# Fitting a minibinder to a Williamsia Rv3235 family protein

How can a helical binder cover a surface where greasy and charged side chains lie side by side? This site on an Rv3235 family protein from Williamsia consists mostly of beta strands, and a partner must shield their nonpolar patches from water while keeping their polar groups satisfied.

The target sequence, possibly a single domain of the protein: MPDGVDLEMRQFAIGAIKLVLEVMNRRRPVTQLSAVAIPHIADQFRTLLSTGSDRGGPPAALLRLHTQSIRPDVAEITVVYGRGHRVFAMGARVERRRVVMRAAEPGGARRRTQRCLLTAVTVG

The starting 66-residue minibinder: MIISFKEQLKNIKDRLRLVYKYAPGNYEIIAKVRAKRNIEDKKPSDEQLKELAEELKKLKKELEEE

Here is the predicted structure of the unmutated complex.
Amino acid sequence: MPDGVDLEMRQFAIGAIKLVLEVMNRRRPVTQLSAVAIPHIADQFRTLLSTGSDRGGPPAALLRLHTQSIRPDVAEITVVYGRGHRVFAMGARVERRRVVMRAAEPGGARRRTQRCLLTAVTVG
Amino acid sequence: MIISFKEQLKNIKDRLRLVYKYAPGNYEIIAKVRAKRNIEDKKPSDEQLKELAEELKKLKKELEEE
């Protein structure tokens, strides 16, 4: 079944990949990746964009996004995107992880919440 | 539910067919990364590692002949 991934994780993957493409297009700063990804991913894109090899070319636009559950809290993502008439692929991984949040109220206990994060991206 | 090694391999092959069809220049890097991730996720036996390698080699040959 192509939907071995729950709705939350699928919706997150779509949003996170769109943000990645906007960063690749230089329409959003790399720092915005921290909202959706582990820190390594922002470092990766900071390095990638420093080369400037895609500067001035057509923007990357999402064409297809496939999700595939590996286990309940892990999905592999395959992205097909275009720049003008050229077509490219990107691989990615999404994980649902526990994160410790600051207490919302004075004297309140720290809360553990689960959130989705982009943990790997492979740009060809 | 955790998918099996064989199911993950099938899914890898299906996604690699997609990559080859639309973006053949990206095939090798994505195949390498997906295979590496499969190994990390499933910790396959030596026999399963041979199966992974053989199936990916067969897939690439099949795609090149089309």
């Amino acid at each position: 079944m192509p939907d071995g991934v729950d709705l939350e994780m699928r919706q997150f993957a779509i949003g996170a990949i769109k943000l990645v493409l906007e960063v690749m297009n230089r329409r959003r700063p790399v720092t915005q990746l921290s909202a959706v990804a582990i820190p390594h991913i922002a470092d990766q894109f900071r390095t990638l964009l420093s080369t400037g090899s895609d500067r001035g070319g057509p923007p990357a636009a999402l064409l297809r996004l496939h999700t595939q559950s590996i286990r309940p809290d892990v999905a592999e993502i395959t992205v097909v995107y275009g720049r003008g008439h050229r077509v490219f692929a990107m691989g990615a991984r999404v994980e649902r992880r526990r994160v410790v949040m600051r207490a919302a109220e004075p004297g309140g206990a720290r809360r553990r919440t689960q959130r989705c994060l982009l943990t790997a991206v492979t740009v060809g | 539910m955790i998918i099996s090694f064989k199911e993950q391999l099938k899914n890898i092959k299906d996604r690699l067919r997609l990559v080859y069809k639309y973006a053949p220049g990206n095939y090798e890097i994505i195949a390498k990364v997906r295979a590496k991730r499969n190994i990390e996720d499933k910790k396959p036996s030596d026999e399963q590692l041979k199966e992974l390698a053989e199936e990916l080699k067969k897939l690439k040959k099949e795609l090149e002949e089309e």

Nothing here is measured in an assay: all structures and effects on binding are a model's predictions. Each candidate is made from the best design so far and compared with it. Target residues are labelled as such, and all others belong to the binder.

## The opening loop and the helices along the strands

Problem: What happens when Asn11, in the first helix, changes to Gln?

Solution: Computed binding goes down sharply, and the mutation is dropped. Asn11 rests against target Gln68, whereas the Gln variant cannot be placed reliably. Both residues carry an amide, so the extra length may be the difficulty.

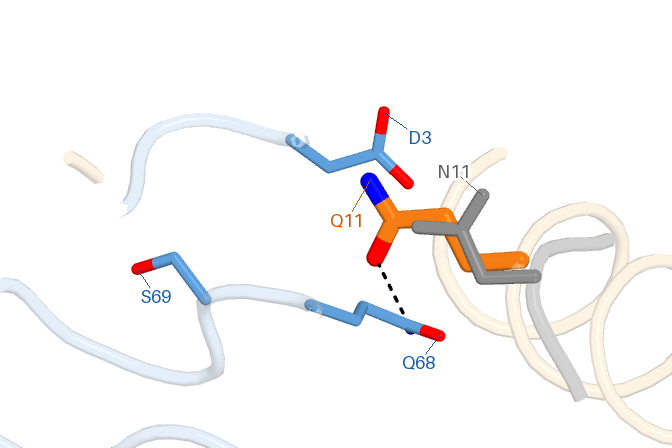
Asn11 to Gln near target Gln68 and Ser69, with the old side chain gray, the new one orange and target residues blue. Dashes in these pictures mark polar contacts in a single prediction; the discussion ignores those that don't recur across predictions.

Problem: How does Ile3 to Ala with Gln8 to Asn fare?

Solution: The pair is predicted to impair binding severely and is discarded. Ile3, in the opening loop, shares a backbone hydrogen bond with target Ile70, which it and first-helix Gln8 both lean on. Shorter side chains may leave that patch uncovered, but no dependable complex emerges.

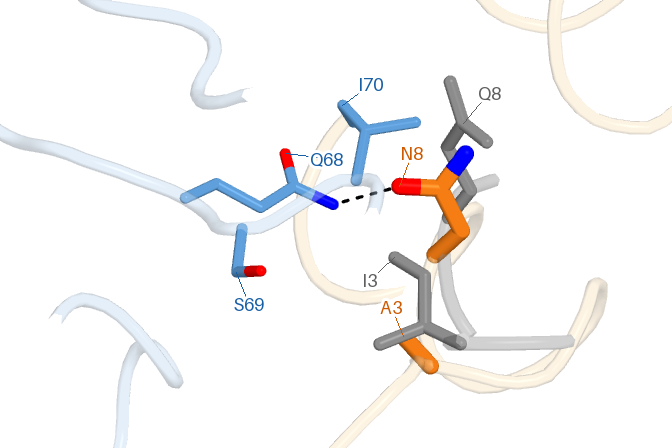
Ile3 to Ala and Gln8 to Asn beside target Gln68, Ser69 and Ile70.

Problem: What follows from Ile3 to Phe and Leu18 to Tyr?

Solution: This candidate scores far below the start and is set aside. Leu18, in the first helix, originally meets target His66 and Val80. Aromatic rings might crowd that spot or target Ile70, though the candidate's position is too uncertain to tell.

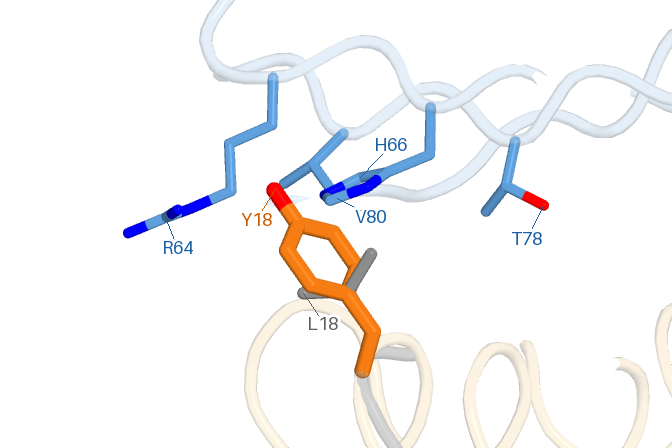
Leu18 to Tyr, overlaid on the earlier pose, with target Arg64, His66, Thr78 and Val80.

Problem: What if Asn11 to Gln accompanies Val33 to Ile?

Solution: The combination is predicted to be strongly deleterious, so the start stands. Val33, in the second helix, touches target Thr122, but the variant has no trustworthy placement. Gln11 alone already causes a large drop, leaving the effect of Ile33 unknown.

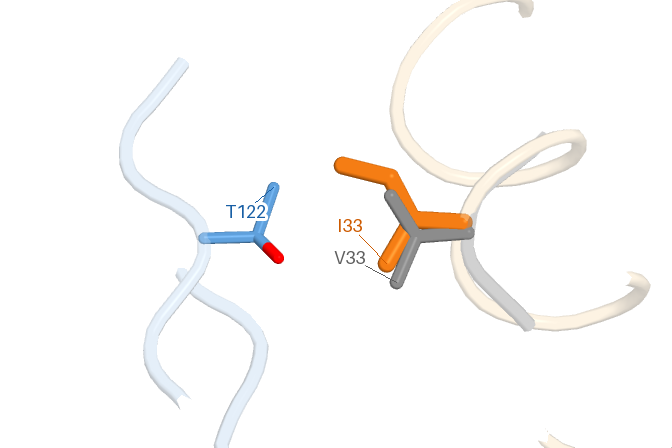
Val33 to Ile, overlaid on the earlier pose, beside target Thr122.

Problem: What do Ile2 to Met and Arg34 to Gln do?

Solution: They are predicted to be roughly neutral and are not kept. Loop residue Ile2 only grazes the target, and Met2 finds no lasting contact. In the second helix, uncharged Gln34 gives up the salt bridge to target Glu76, while packing on target Ile70 and Val80 thins elsewhere. A new hydrogen bond from Arg15 to target Gln68 may compensate.

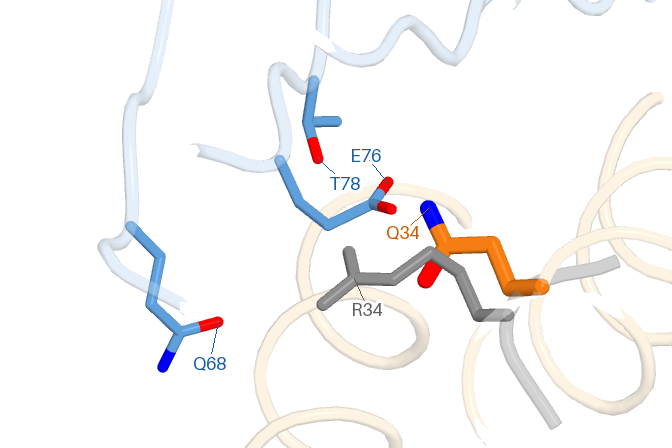
Arg34 to Gln with target Gln68, Glu76 and Thr78.

Problem: How does Ile3 to Val with Val33 to Met compare?

Solution: Computed binding goes up greatly, making this the best design so far. Val3 loses the hold on target Ile70 and merely brushes target Ser69. Met33 stays against target Thr122, and Arg37 shifts its packing from target Arg93 to target Ala120. Flexible methionine may fit better and ease the meeting of positive charges, but neither mutation is tested alone.

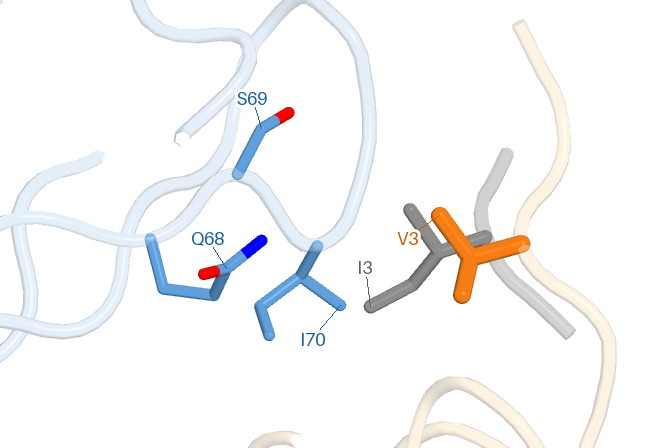
Ile3 to Val beside target Gln68, Ser69 and Ile70.

Problem: What comes of Met1 to Trp and Gln8 to Thr?

Solution: The candidate underperforms badly in silico and is dropped. Met1, at the loop's tip, only skims target Pro72, as Gln8 does target Ser69 and Ile70. The variant has no reliable pose, and such faint contacts do not explain why.

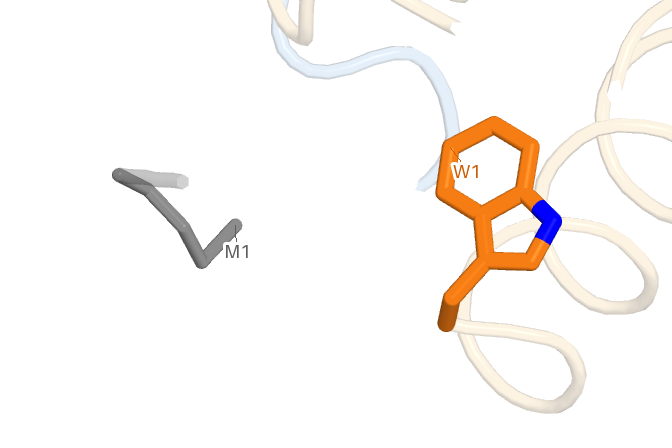
Met1 to Trp, overlaid on the earlier pose, with no target residue close enough to draw.

## The helix faces over the sheet

Problem: What is the effect of Leu18 to Tyr with Arg37 to Tyr?

Solution: Computed binding falls steeply, and neither is kept. Leu18 lies against target His66, while second-helix Arg37 forms a salt bridge with target Glu76 that tyrosine cannot replace. No credible arrangement is found, as with the earlier Tyr18 candidate, so either mutation could be responsible.

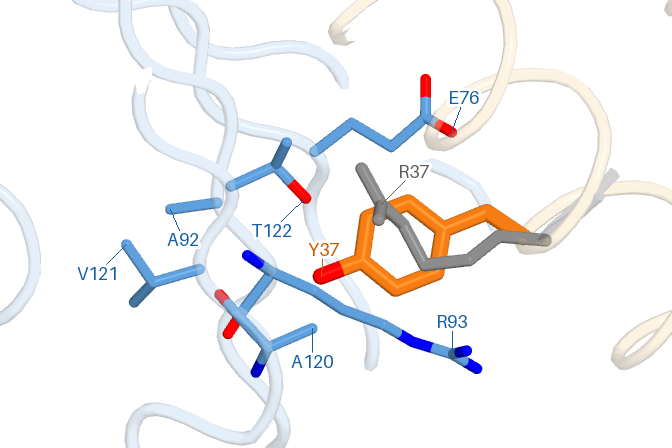
Arg37 to Tyr among target Glu76, Arg93, Ala120 and Thr122.

Problem: How do Val3 to Ser and Ile30 to Tyr affect the design?

Solution: They are predicted to impair binding greatly and are discarded. Ser3, like Val3, makes only glancing contact. In the second helix, Ile30 covers target Ala89 and Met90; Tyr30 leaves the former, reaches target Gly91 and hydrogen bonds to target Thr78. Ile29 also moves from target Thr122 to target Gly124, suggesting that the ring may disturb a close nonpolar fit.

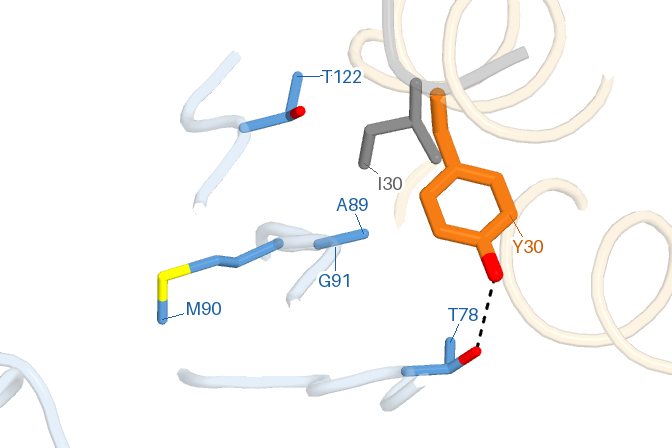
Ile30 to Tyr with target Thr78, Ala89, Met90 and Gly91.

Problem: What does Arg15 to Ile do in the first helix?

Solution: It scores far below the best design so far, which stays unchanged. Ile15 keeps the contact with target His66 and adds target Thr78. However, Leu18 leaves target His66, Asn26 leaves target Gly124, and Arg34 loses its salt bridge to target Glu76. These losses may outweigh the new packing here and elsewhere.

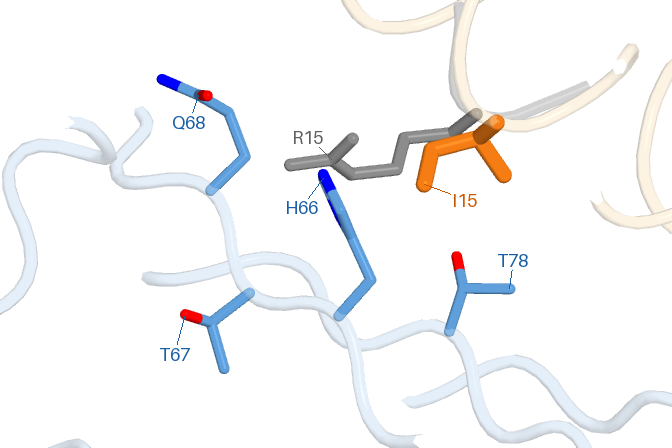
Arg15 to Ile beside target His66, Gln68 and Thr78.

Problem: What about Asn11 to His with Ala23 to Arg?

Solution: The pair is predicted to be highly deleterious and is dropped. Ala23, in the loop between the helices, nestles against target Phe88 and Ala89, where arginine may lack room. Histidine could equally upset the contact with target Gln68; without a dependable structure, the cause stays open.

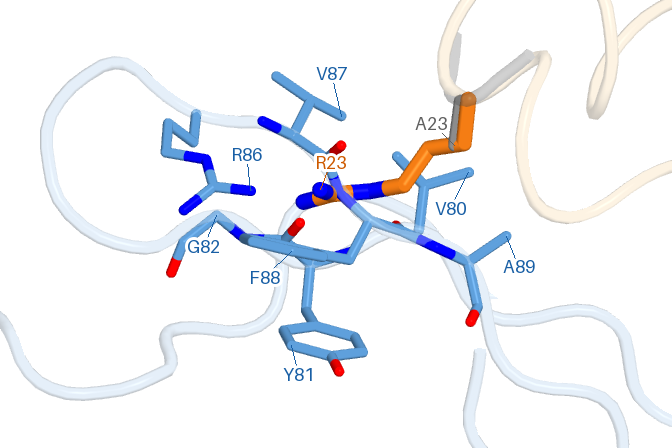
Ala23 to Arg, overlaid on the earlier pose, near target Val87, Phe88 and Ala89.

Problem: Where do Arg15 to His and Asp41 to Ser lead?

Solution: Computed binding goes down, and both are left behind. His15 trades target His66 for a hydrogen bond to target Thr78. In the second helix, Asp41 forms salt bridges with target Arg71 and Arg93, whereas Ser41 scarcely reaches the latter. Lost charge pairing is a plausible cause, though it is not isolated.

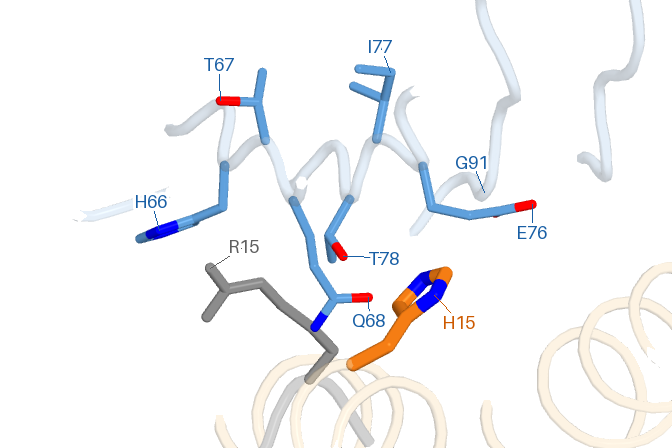
Arg15 to His with target His66, Gln68, Glu76 and Thr78.

Problem: What happens with Gln8 to Arg and Arg15 to Ile together?

Solution: They are predicted to improve binding, and both are carried forward. Ile15 spans target His66, Gln68 and Thr78. Ile2 and Val3 settle on target Ile70, restoring the backbone hydrogen bond at position 3, although Asp41 loses its bridge to target Arg71. Since Ile15 alone fares poorly, Arg8 makes the difference in this setting. It has no persistent target contact, so its influence is presumably indirect.

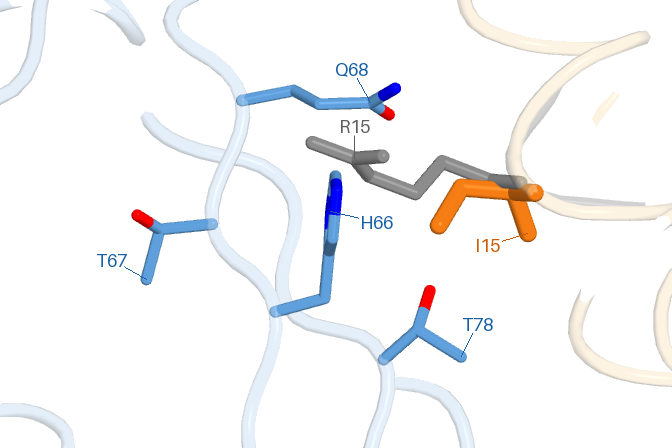
Arg15 to Ile with target His66, Thr67, Gln68 and Thr78.

Problem: How does the design respond to Asn11 to Tyr?

Solution: It underperforms heavily in silico, so Asn11 stays. Tyrosine touches target Gln68, Ile70 and Glu76, but the hydrogen bonds from positions 11 and 34 to target Gln68 disappear. Broader packing seems a poor exchange for that compact polar arrangement.

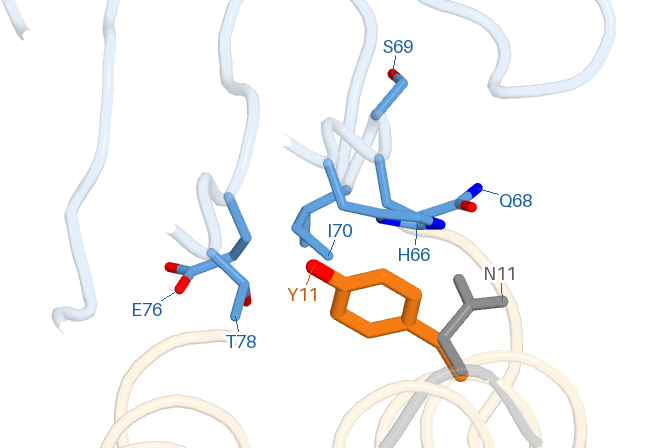
Asn11 to Tyr among target Gln68, Ile70 and Glu76.

## The ends of the second helix and the strand around target Ile70

Problem: What does Asn26 to Ser do at the start of the second helix?

Solution: It is predicted to be beneficial and joins the best design so far. Ser26 preserves the hydrogen bond to the backbone of target Ala89 and exchanges contact with target Phe88 for target Gly124. The smaller polar side chain probably fits more easily, even though Arg34 loses its salt bridge to target Glu76.

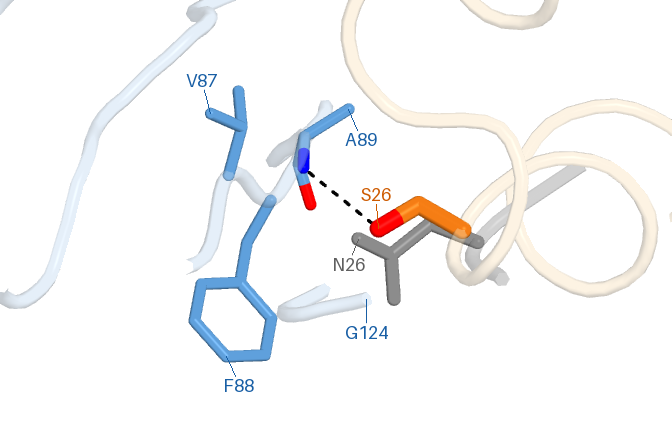
Asn26 to Ser beside target Phe88, Ala89 and Gly124.

Problem: What results from Ser26 to Tyr and Asp41 to Glu?

Solution: Computed binding drops sharply, and the pair is rejected. Tyrosine may be too bulky for serine's place against target Ala89, while glutamate keeps the charge that pairs with target Arg93 but lengthens its reach. The complex is too uncertain to separate these effects.

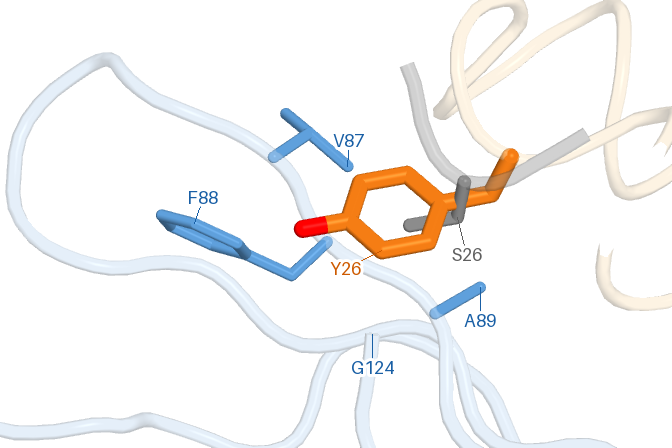
Ser26 to Tyr near target Val87, Phe88, Ala89 and Gly124.

Problem: How do Ile2 to Phe and Ile15 to Leu fare?

Solution: The candidate scores far below the best design so far and is not kept. Phe2 loses the contacts with target Ile70 and Arg71, and Val3 also releases target Ile70. Leu15 retains target Thr78 but not target His66 or Gln68. Both replacements are nonpolar, suggesting that shape matters at one or both positions.

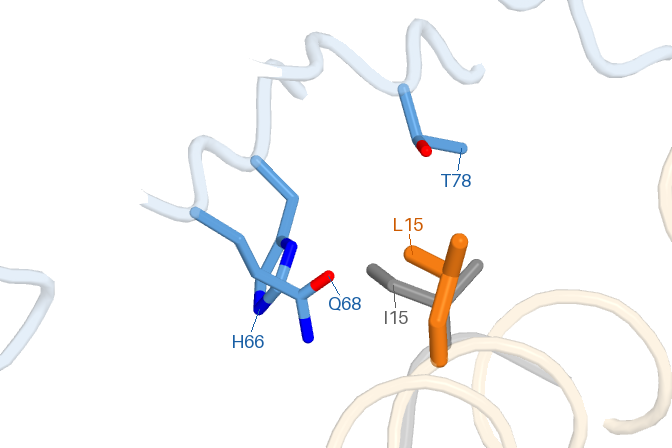
Ile15 to Leu with target His66, Gln68 and Thr78.

## The whole interface

The overall best design carries Ile3 to Val, Gln8 to Arg, Arg15 to Ile, Asn26 to Ser and Val33 to Met. Its computed binding is far above the start, and its interface is predicted with confidence.

Its sequence: MIVSFKERLKNIKDILRLVYKYAPGSYEIIAKMRAKRNIEDKKPSDEQLKELAEELKKLKKELEEE

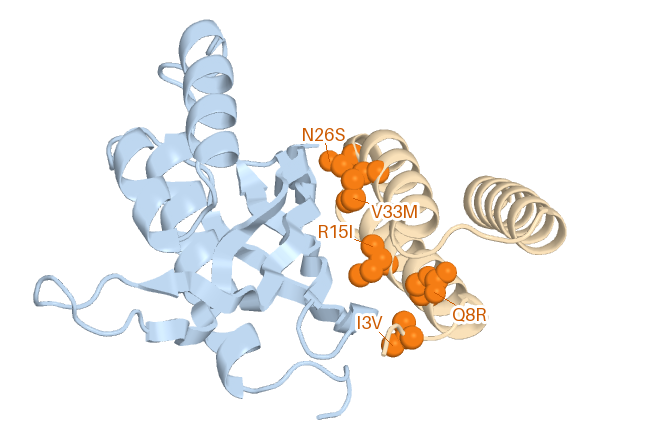
The final complex, with the target pale blue, the binder pale orange and side chains that differ from the start as orange spheres.

The predictions favor a mainly nonpolar center: Ile15 and Leu18 at target His66, Val19, Ala23 and Ile30 around target Ala89, and Met33 on target Thr122. At one edge, Ile2 and Val3 cover target Ile70, secured by a backbone hydrogen bond. Context matters, since Ile15 is favored only alongside Arg8, and Val3 and Met33 are supported only as a pair.

They also favor compact polar residues for close hydrogen bonds, with Asn11 at target Gln68 and Ser26 at the backbone of target Ala89. Tyr22 and Arg34 hydrogen bond to target Arg64 and Gln68 respectively, while Arg37 and Asp41 supply opposite charges for target Glu76 and Arg93.

The predictions argue against enlarging position 11 and, less certainly, against removing the charges at 37 and 41. Every candidate that adds an aromatic ring scores lower, although most carry another mutation too. On this modelled surface, a close fit appears to count for more than added bulk.